# Changing an antibody against a DUF2283 domain-containing protein

Target, a DUF2283 domain-containing protein: MEGLKNLVVEDLSKLWIEYDRNTDTLYINFGEGEPDESVLIGDNVIANIREGRLISIIVTDFSRLAGL

Starting antibody Fv (heavy chain HC and light chain LC, each numbered sequentially): VH: EVQLVQSGAEVKKPGSSVKVSCKASGYTSGYPTINWVRQAPGQGLEWMGEITIGPGSKFYAQKFQGRVTITADKSTSTAYMELSSLRSEDTAVYYCARNGDTPDAYRSFAYWGQGTTVTVSS VL: DIQMTQSPSSLSASVGDRVTITCRISENIDNKLAWYQQKPGKAPKLLIYAADNLEDGVPSRFSGSGSGTDFTLTISSLQPEDFATYYCQHTKKIFVTFGQGTKLEIK

Predicted structure:
Amino acid sequence: MEGLKNLVVEDLSKLWIEYDRNTDTLYINFGEGEPDESVLIGDNVIANIREGRLISIIVTDFSRLAGL
Amino acid sequence: EVQLVQSGAEVKKPGSSVKVSCKASGYTSGYPTINWVRQAPGQGLEWMGEITIGPGSKFYAQKFQGRVTITADKSTSTAYMELSSLRSEDTAVYYCARNGDTPDAYRSFAYWGQGTTVTVSS
Amino acid sequence: DIQMTQSPSSLSASVGDRVTITCRISENIDNKLAWYQQKPGKAPKLLIYAADNLEDGVPSRFSGSGSGTDFTLTISSLQPEDFATYYCQHTKKIFVTFGQGTKLEIK
Repeated sequence: MEGLKNLVVEDLSKLWIEYDRNTDTLYINFGEGEPDESVLIGDNVIANIREGRLISIIVTDFSRLAGL
Repeated sequence: EVQLVQSGAEVKKPGSSVKVSCKASGYTSGYPTINWVRQAPGQGLEWMGEITIGPGSKFYAQKFQGRVTITADKSTSTAYMELSSLRSEDTAVYYCARNGDTPDAYRSFAYWGQGTTVTVSS
Repeated sequence: DIQMTQSPSSLSASVGDRVTITCRISENIDNKLAWYQQKPGKAPKLLIYAADNLEDGVPSRFSGSGSGTDFTLTISSLQPEDFATYYCQHTKKIFVTFGQGTKLEIK
């Protein structure tokens, strides 16, 4: 998580959260557009970045990580 | 039903590029992750990278970093793989494959395209 | 990268034989392993996911076992249509690798 310390979230007013039960994946969205960089944090967390701003976070295997 | 339909066979010269398409249809939930896997004649399976249609997150195998570009068009549910600076050893069948629909099958490739033969010859 | 080694690289067997193919992984991947069958000129077909779950439509003579670093695909009674190459694949991480394959020939 320290590698993300200086990232600026694209737009909190556009926050949208979606959980896909079928793939057990949580999507946290802060903006639209195509990322120019994707960063894997550990095995299960993906940060999508566009022009130095965080536009989404994807958490795979979410129920296991959350203790569900 | 889930289907992955790939673009047709290509014959290319060394030094050129190829772009293969993979149209995903029939899925009912989430954002499909499309993986690209190639197979040279008589050889095994080699993962090249992935893209998740929708969020657009993408990852490449280190071997192909700098030569491969994977993109998607979410309006058409189509993924693209472009391989540049082609060499004769890039002659292979290129497959797209999609993750399964359950947590236990995630990152297992339950659905495969028909394959696209790319031949690189002078 | 996670390294995967299949054994044997090839084998010949008779119809009705029990066949066992192994996959050894360079690190613990829990149960996160898949098996594929590929016939000449065709795309691979998923047989087993999460080490021991049979994919829908796959004959019950196929089974998977193992966890951690050692995994096995078993065909309990070999049929003529099982002539193919078999691949293991880890599903633990995004950066995917496959085993080198096991070619099964029917005598």

All structures and binding changes here are computed predictions, and none has been checked by measurement.

## 1. HC Tyr31 to Thr

How does a small polar residue fare at this CDR-H1 position?

Prediction: With Thr31, the mutant is predicted to bind worse than the starting design. Tyr31 hydrogen-bonds to target Glu18 and packs against Glu18 and Tyr27. Threonine is probably too short to do the same, though the mutant cannot be placed reliably on the target. Tyr31 stays.

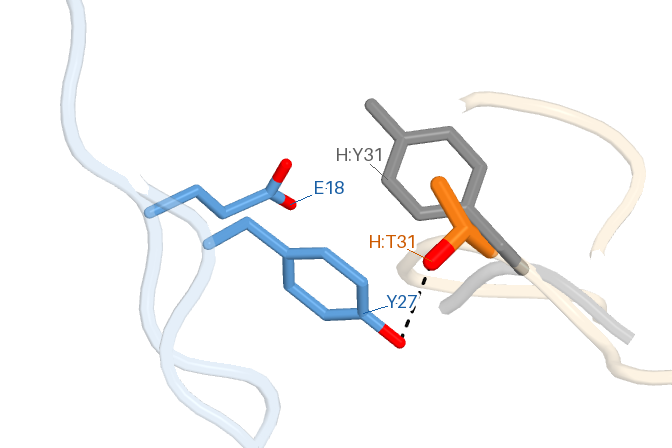
HC Tyr31 to Thr near target Glu18 and Tyr27, with the old side chain gray, the new one orange and target residues blue. In every panel, a dashed line is a polar contact in that particular model; the description keeps to bonds found in a majority of the models.

## 2. HC Pro103 to Ala

What follows from replacing this proline in CDR-H3?

Prediction: Ala103 comes out ahead in the prediction. Proline rests against target loop residue Asn22 and nearby Asp24, whereas alanine packs on Thr23 and forms a backbone-to-backbone hydrogen bond with Asn22. Unlike proline, alanine has a backbone NH and allows more conformations, either of which may permit that bond. This mutant becomes the best design so far.

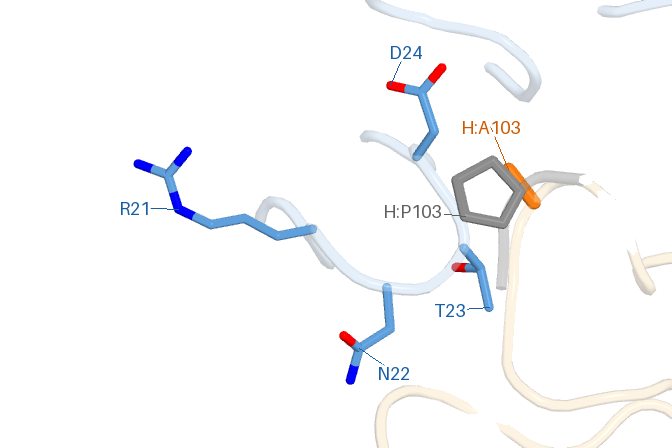
HC Pro103 to Ala beside target Arg21, Asn22, Thr23 and Asp24.

## 3. HC Phe59 to Tyr and HC Asp101 to Gly

What happens when CDR-H2 gains a hydroxyl and CDR-H3 loses a side chain?

Prediction: Tyr59 with Gly101 makes a far poorer predicted binder. Phe59 packs on target Ser38, Leu40 and Ile46, while Asp101 only grazes Asn22 and Thr23. A hydroxyl might suit that largely nonpolar patch badly, or glycine might loosen CDR-H3. The mutant's placement is uncertain, and neither change can be singled out. Both are dropped.

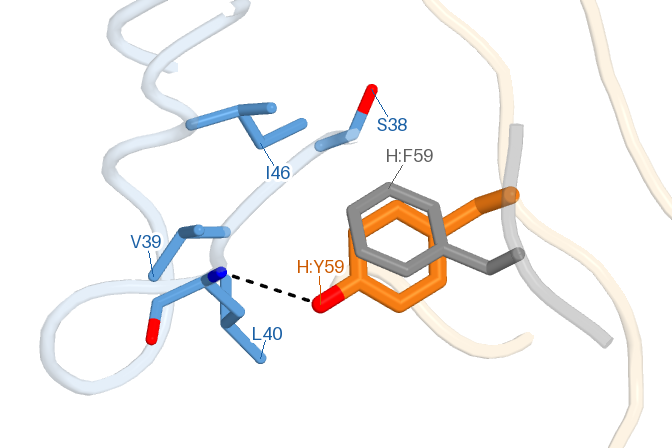
HC Phe59 to Tyr beside target Ser38, Val39, Leu40 and Ile46.

## 4. HC Ser29 to Phe and HC Thr102 to Ser

How do a larger residue in CDR-H1 and a smaller one in CDR-H3 fare together?

Prediction: The Phe29 and Ser102 mutant falls far behind in the prediction. Ser29 hydrogen-bonds to target Asn22, and Thr102 just brushes Asn22 and Thr23. A bulky ring might crowd this polar loop, but with paired changes and no dependable model of the complex, the cause stays open. Neither is kept.

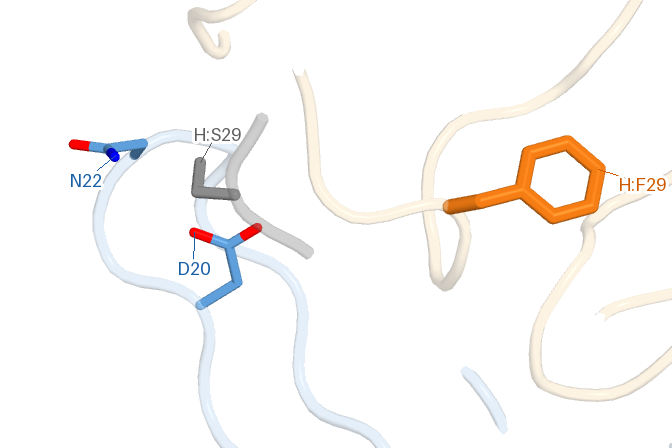
HC Ser29 to Phe near target Asp20 and Asn22, with the mutant laid onto the earlier design's pose.

## 5. HC Tyr31 to His

What does a different ring do at this position?

Prediction: His31 is predicted to bind about as well as the best design so far. It keeps the hydrogen bond to target Glu18 and the packing on Tyr27, although packing on Glu18 and the backbone hydrogen bond from HC Gly30 to target Asp20 disappear. A ring that can donate a hydrogen bond seems sufficient. Tyr31 is retained.

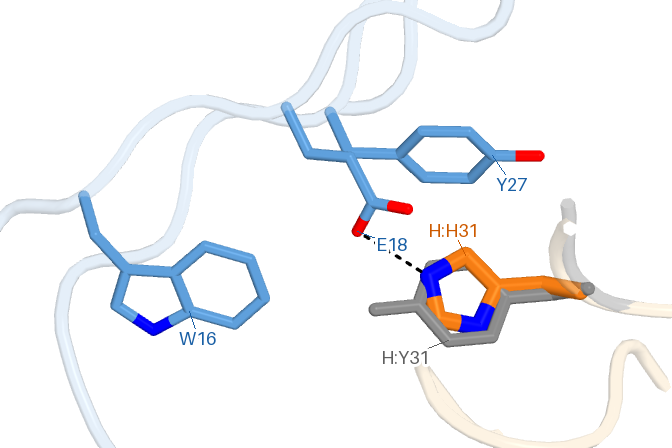
HC Tyr31 to His near target Trp16, Glu18 and Tyr27.

## 6. HC Lys58 to Phe

How does an aromatic ring compare with a positive charge here in CDR-H2?

Prediction: Phe58 gives a better predicted binder. Lys58 contributes only a backbone hydrogen bond to target Ser38. Phenylalanine preserves it and adds packing on Asp36 and Glu37. Those residues are acidic, but lysine forms no steady salt bridge with them, and a ring lying against their nonpolar atoms apparently offers more. Phe58 joins Ala103 in the best design so far.

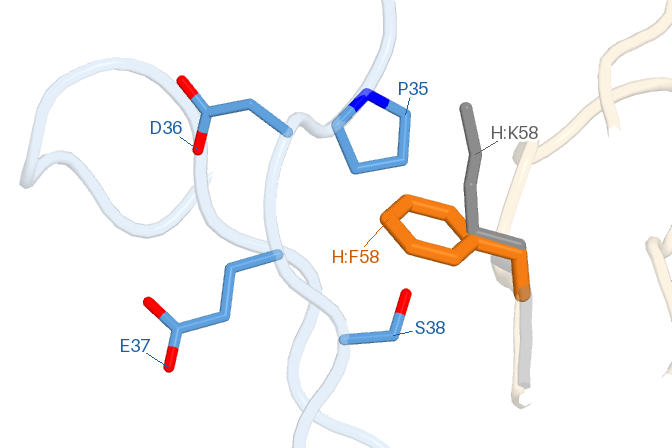
HC Lys58 to Phe beside target Pro35, Asp36, Glu37 and Ser38.

## 7. HC Phe58 to Tyr

What is the effect of adding a hydroxyl to this ring?

Prediction: Tyr58 is predicted to bind far worse. The backbone bond to target Ser38 survives, but a hydrogen bond to the Asp36 backbone replaces the packing on Asp36 and Glu37. LC Phe95 also loses its packing on target Leu40. Satisfying the hydroxyl may pull the ring from its resting place, at a cost the new bond does not repay. Phe58 stays.

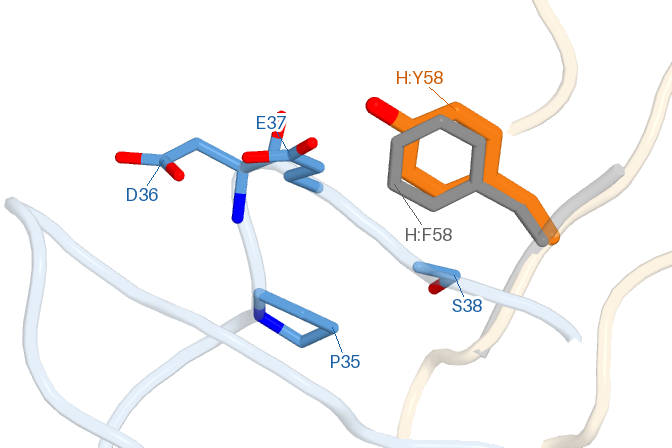
HC Phe58 to Tyr beside target Pro35, Asp36, Glu37 and Ser38.

## 8. HC Pro55 to Phe and HC Thr102 to Leu

What comes of larger nonpolar residues in CDR-H2 and CDR-H3?

Prediction: Phe55 with Leu102 comes out about level in the prediction. Pro55 packs on target Tyr27 and Ile58, and phenylalanine extends this to Trp16 and Ser56. Leu102, like threonine, hardly reaches target Asn22 and Thr23. The contacts do not explain why broader packing brings no gain, and the changes could offset each other. Neither is carried forward.

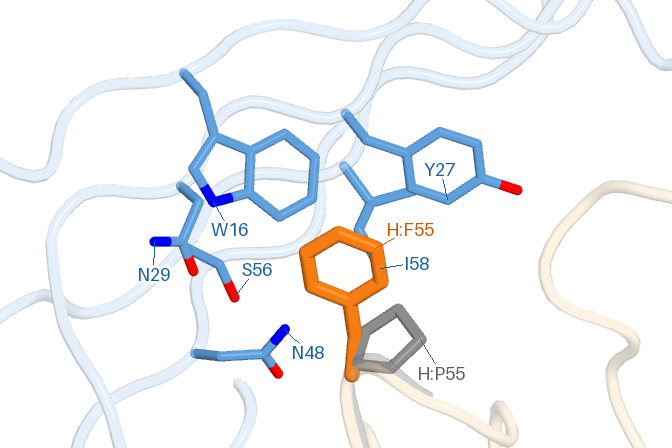
HC Pro55 to Phe among target Trp16, Tyr27, Asn29, Asn48, Ser56 and Ile58.

## 9. HC Phe58 to Lys and LC Lys32 to Tyr

How does restoring the HC lysine combine with a tyrosine in CDR-L1?

Prediction: Together, HC Lys58 and LC Tyr32 make a much poorer predicted binder. Lys58 keeps the backbone bond to target Ser38 but gives up packing on Asp36 and Glu37. LC Lys32 has no stable target contact, and Tyr32 only skims Asp61 and Arg64. Mutant 6 suggests that losing Phe58 contributes, though the LC change's share is unknown. Both are discarded.

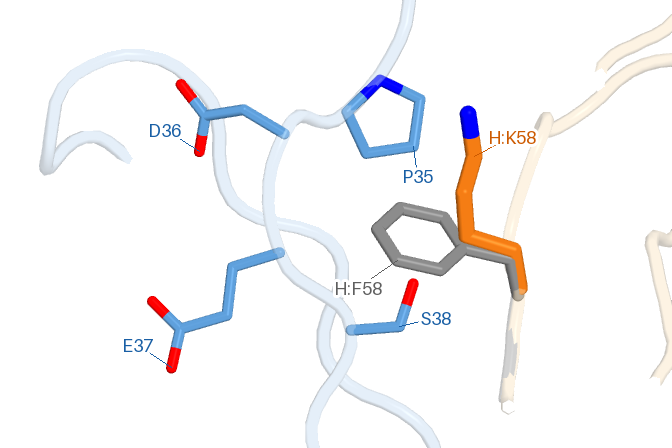
HC Phe58 to Lys beside target Pro35, Asp36, Glu37 and Ser38.

## 10. HC Thr33 to Val and HC Pro55 to Tyr

What happens with valine in CDR-H1 and tyrosine in CDR-H2?

Prediction: The mutant carrying Val33 and Tyr55 is predicted to bind better. Neither residue at position 33 contacts the target steadily. Tyr55 keeps proline's packing on target Tyr27 and Ile58, adds packing on Asn29 and Ser56, and hydrogen-bonds to Glu18 and Asn29. HC Arg107 also gains a hydrogen bond to the target Asp43 backbone.

A ring with a polar tip plausibly suits these mixed polar and nonpolar strands, but an indirect effect of Val33 cannot be excluded. Both changes enter the best design so far.

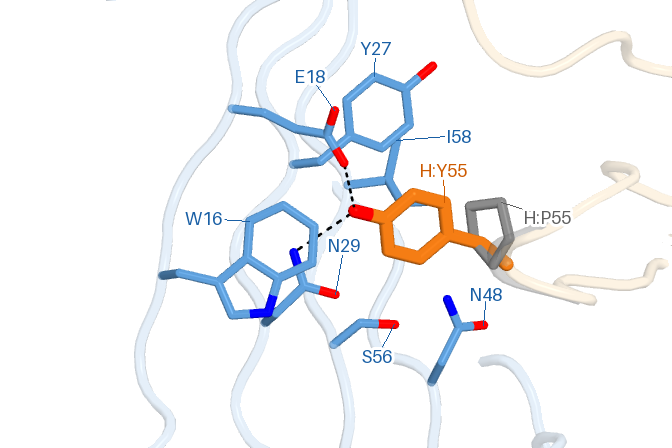
HC Pro55 to Tyr among target Trp16, Glu18, Tyr27, Asn29, Asn48, Ser56 and Ile58.

## 11. HC Tyr31 to His

How does histidine fare now that HC Tyr55 also bonds to target Glu18?

Prediction: His31 again leaves predicted binding essentially unchanged. As before, it hydrogen-bonds to target Glu18 and packs on Tyr27, giving up tyrosine's packing on Glu18. That packing appears dispensable in both settings. Tyr31 remains.

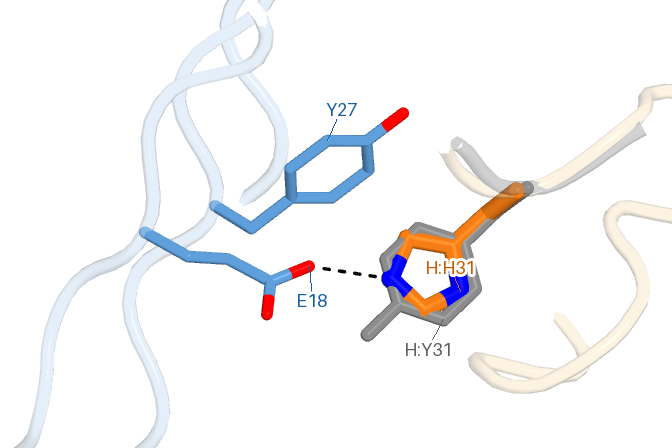
HC Tyr31 to His near target Glu18 and Tyr27.

## 12. HC Tyr55 to Asn

What does a short amide do in place of this ring?

Prediction: Asn55 lands far behind in the prediction. Tyrosine's hydrogen bonds to target Glu18 and Asn29 vanish, along with its packing on Tyr27, Asn29, Ser56 and Ile58. Asparagine makes only faint contact with Tyr27, Glu34, Pro35, Asn48 and Ile58. Polarity without reach or a packing surface seems inadequate, so Tyr55 stays.

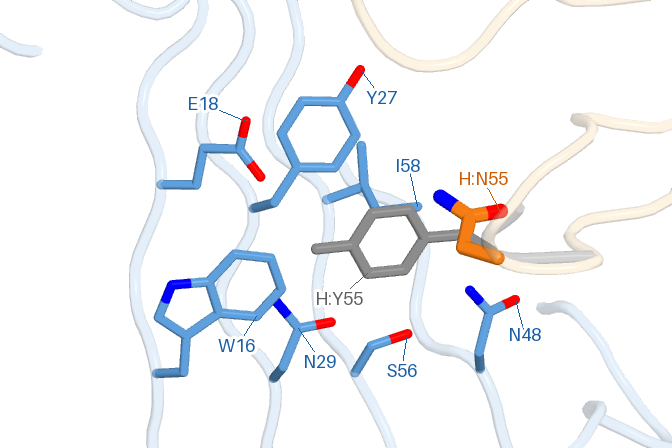
HC Tyr55 to Asn among target Trp16, Glu18, Tyr27, Asn29, Asn48, Ser56 and Ile58.

## 13. LC Lys32 to Trp

How does a large aromatic residue fare in CDR-L1?

Prediction: With LC Trp32, the mutant is neither a better nor a poorer predicted binder. Lysine now brushes target Asp61, and tryptophan brushes Asp61 and Arg64. The position probably lies too near the interface's edge for extra bulk to pack usefully. Lys32 is retained.

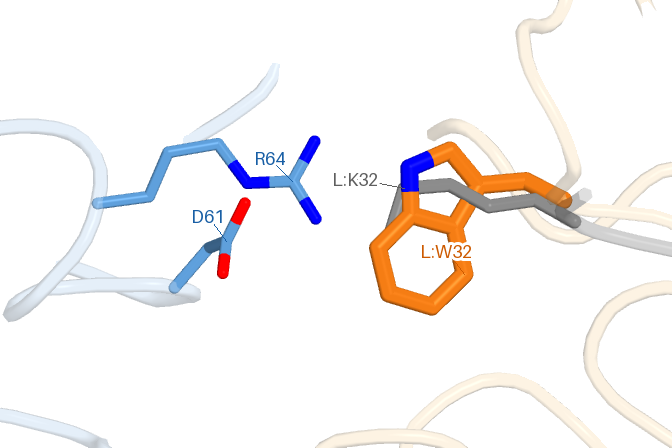
LC Lys32 to Trp near target Asp61 and Arg64.

## 14. HC Ser29 to Gly

What follows from removing this CDR-H1 side chain?

Prediction: Gly29 is predicted to bind about equally well. Serine's hydrogen bond to target Asn22 goes, and glycine makes no lasting contact. The bond may be worth little because water can satisfy the same groups. Ser29 stays.

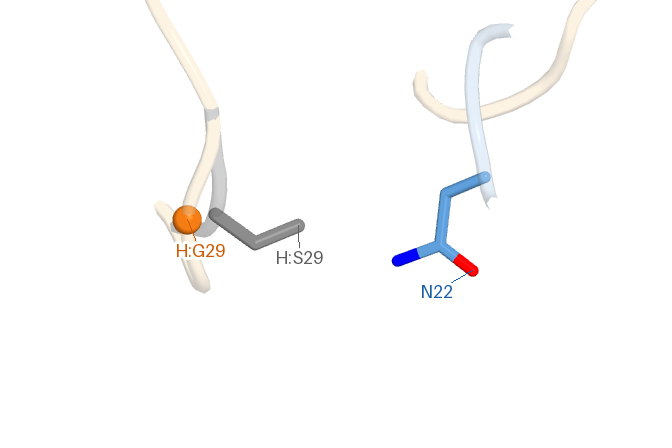
HC Ser29 to Gly near target Asn22.

## 15. HC Phe59 to Leu

How does a branched nonpolar side chain compare with the ring?

Prediction: Leu59 comes out behind in the prediction. It still packs on target Ser38, Leu40 and Ile46 but loses Val39, and HC Arg107 loses its bond to the target Asp43 backbone. Meanwhile LC Lys93 gains a salt bridge to target Asp43, and LC Ile94 gains a backbone-to-backbone bond with Asp43 and packing on Asn44. These additions apparently do not make up for the losses, including the ring's broader coverage. Phe59 is kept.

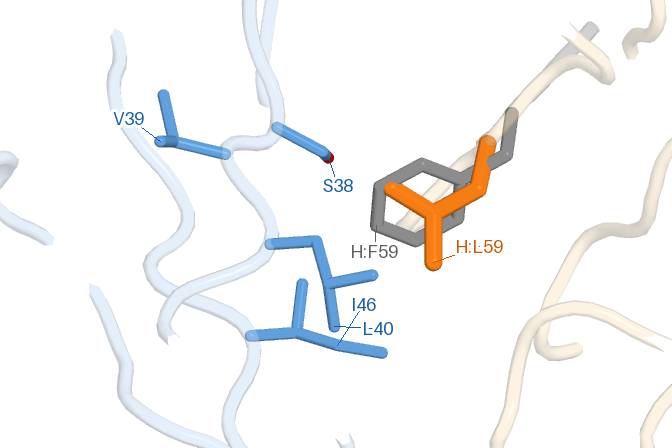
HC Phe59 to Leu beside target Ser38, Val39, Leu40 and Ile46.

## 16. HC Ser29 to Thr

What does an added methyl group do here?

Prediction: Thr29 roughly ties with the best design so far in the prediction. It loses the hydrogen bond to target Asn22 and only lightly touches Asp20 and Asn22. As with glycine, this suggests that the bond contributes little. Ser29 remains.

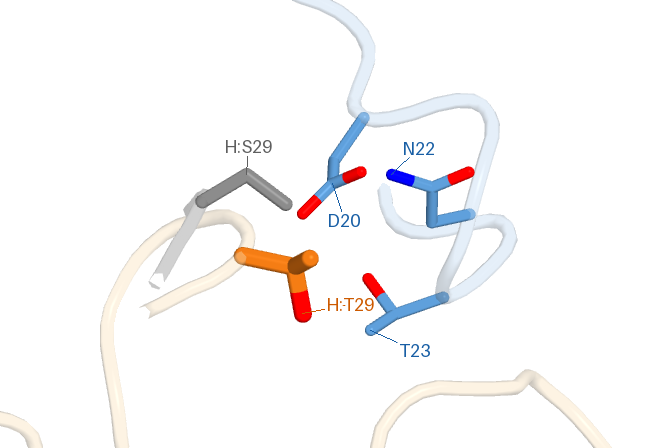
HC Ser29 to Thr near target Asp20, Asn22 and Thr23.

## 17. HC Tyr31 to Trp

How does a larger ring system fare at this position?

Prediction: Trp31 is a comparable predicted binder. It keeps the hydrogen bond to target Glu18 and the packing on Tyr27, loses packing on Glu18, and adds a backbone hydrogen bond with Tyr27. HC Ser29 gains a bond to target Asp20. Tyrosine, histidine and tryptophan all offer a ring and a donor, which may explain their similar results. Tyr31 stays.

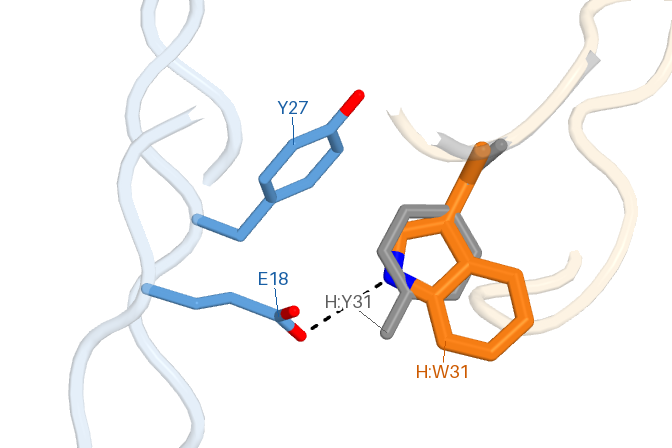
HC Tyr31 to Trp near target Glu18 and Tyr27.

## 18. HC Ser57 to Trp

What happens when this small CDR-H2 residue becomes large?

Prediction: Trp57 is predicted to bind much worse. Serine only grazes target Pro35, Ser38, Ile46, Asn48 and Ile58. Tryptophan packs on Trp16, Tyr27, Asn48, Ser56 and Ile58 and hydrogen-bonds to Ser56, but the antibody shifts on the target. HC Tyr55 loses its packing on target Tyr27, Ser56 and Ile58. HC Tyr31 and Tyr55 now pack on target Trp16, and HC Phe58 on target Pro35. Tryptophan seems to displace Tyr55 from a surface it already fits well. Ser57 is kept.

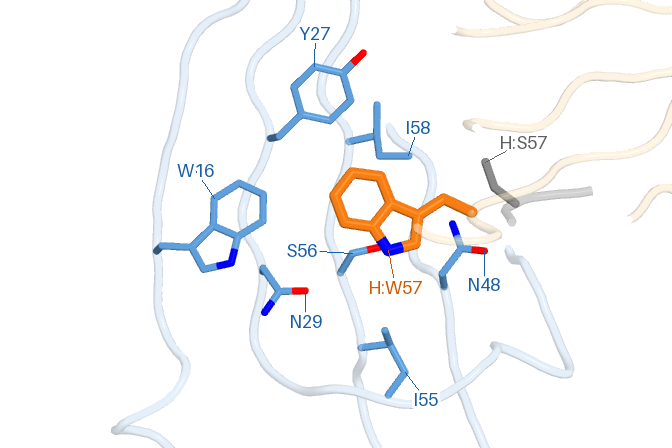
HC Ser57 to Trp among target Trp16, Tyr27, Asn29, Asn48, Ile55, Ser56 and Ile58.

## The overall best design

Mutant 10 is the overall best, carrying HC Thr33 to Val, Pro55 to Tyr, Lys58 to Phe and Pro103 to Ala. It is predicted to bind far better than the starting design, and its interface is modelled with confidence.

Final sequence: VH: EVQLVQSGAEVKKPGSSVKVSCKASGYTSGYPVINWVRQAPGQGLEWMGEITIGYGSFFYAQKFQGRVTITADKSTSTAYMELSSLRSEDTAVYYCARNGDTADAYRSFAYWGQGTTVTVSS VL: DIQMTQSPSSLSASVGDRVTITCRISENIDNKLAWYQQKPGKAPKLLIYAADNLEDGVPSRFSGSGSGTDFTLTISSLQPEDFATYYCQHTKKIFVTFGQGTKLEIK

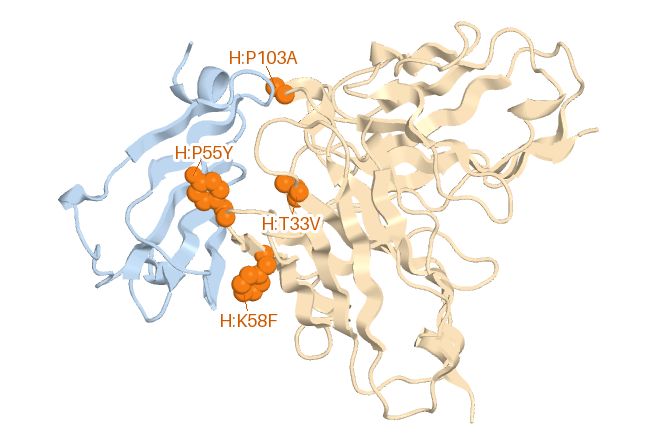
The whole final complex, with the target pale blue, the antibody pale orange and side chains that differ from the start as orange spheres.

## What this target wants from a binder

The predictions favor aromatic side chains against the target's strands. HC 31 suits a ring that hydrogen-bonds to target Glu18 and packs on Tyr27, whether Tyr, His or Trp. HC 55 does best with Tyr, tested alongside Val33, bonding to target Glu18 and Asn29 while covering Tyr27 and Ile58. Phe is favored at HC 58, against target Asp36 and Glu37, and at HC 59, against Val39, Leu40 and Ile46. At HC 103, Ala is preferred to Pro and pairs with the target Asn22 backbone.

HC Tyr106 on target Thr23 and Thr60, HC Arg107 on Asp43 and Thr60, and LC Lys93, Ile94 and Phe95 around target Leu40, Asp43 and Ile46 complete the modelled interface, though none was varied. HC 29 tolerates small residues, and LC 32 accepts Lys or Trp.

The predictions argue against short polar residues at HC 31 or 55, Tyr or Lys at HC 58, Leu at HC 59 and Trp at HC 57. They disfavor new contacts that come at the expense of the existing aromatic packing.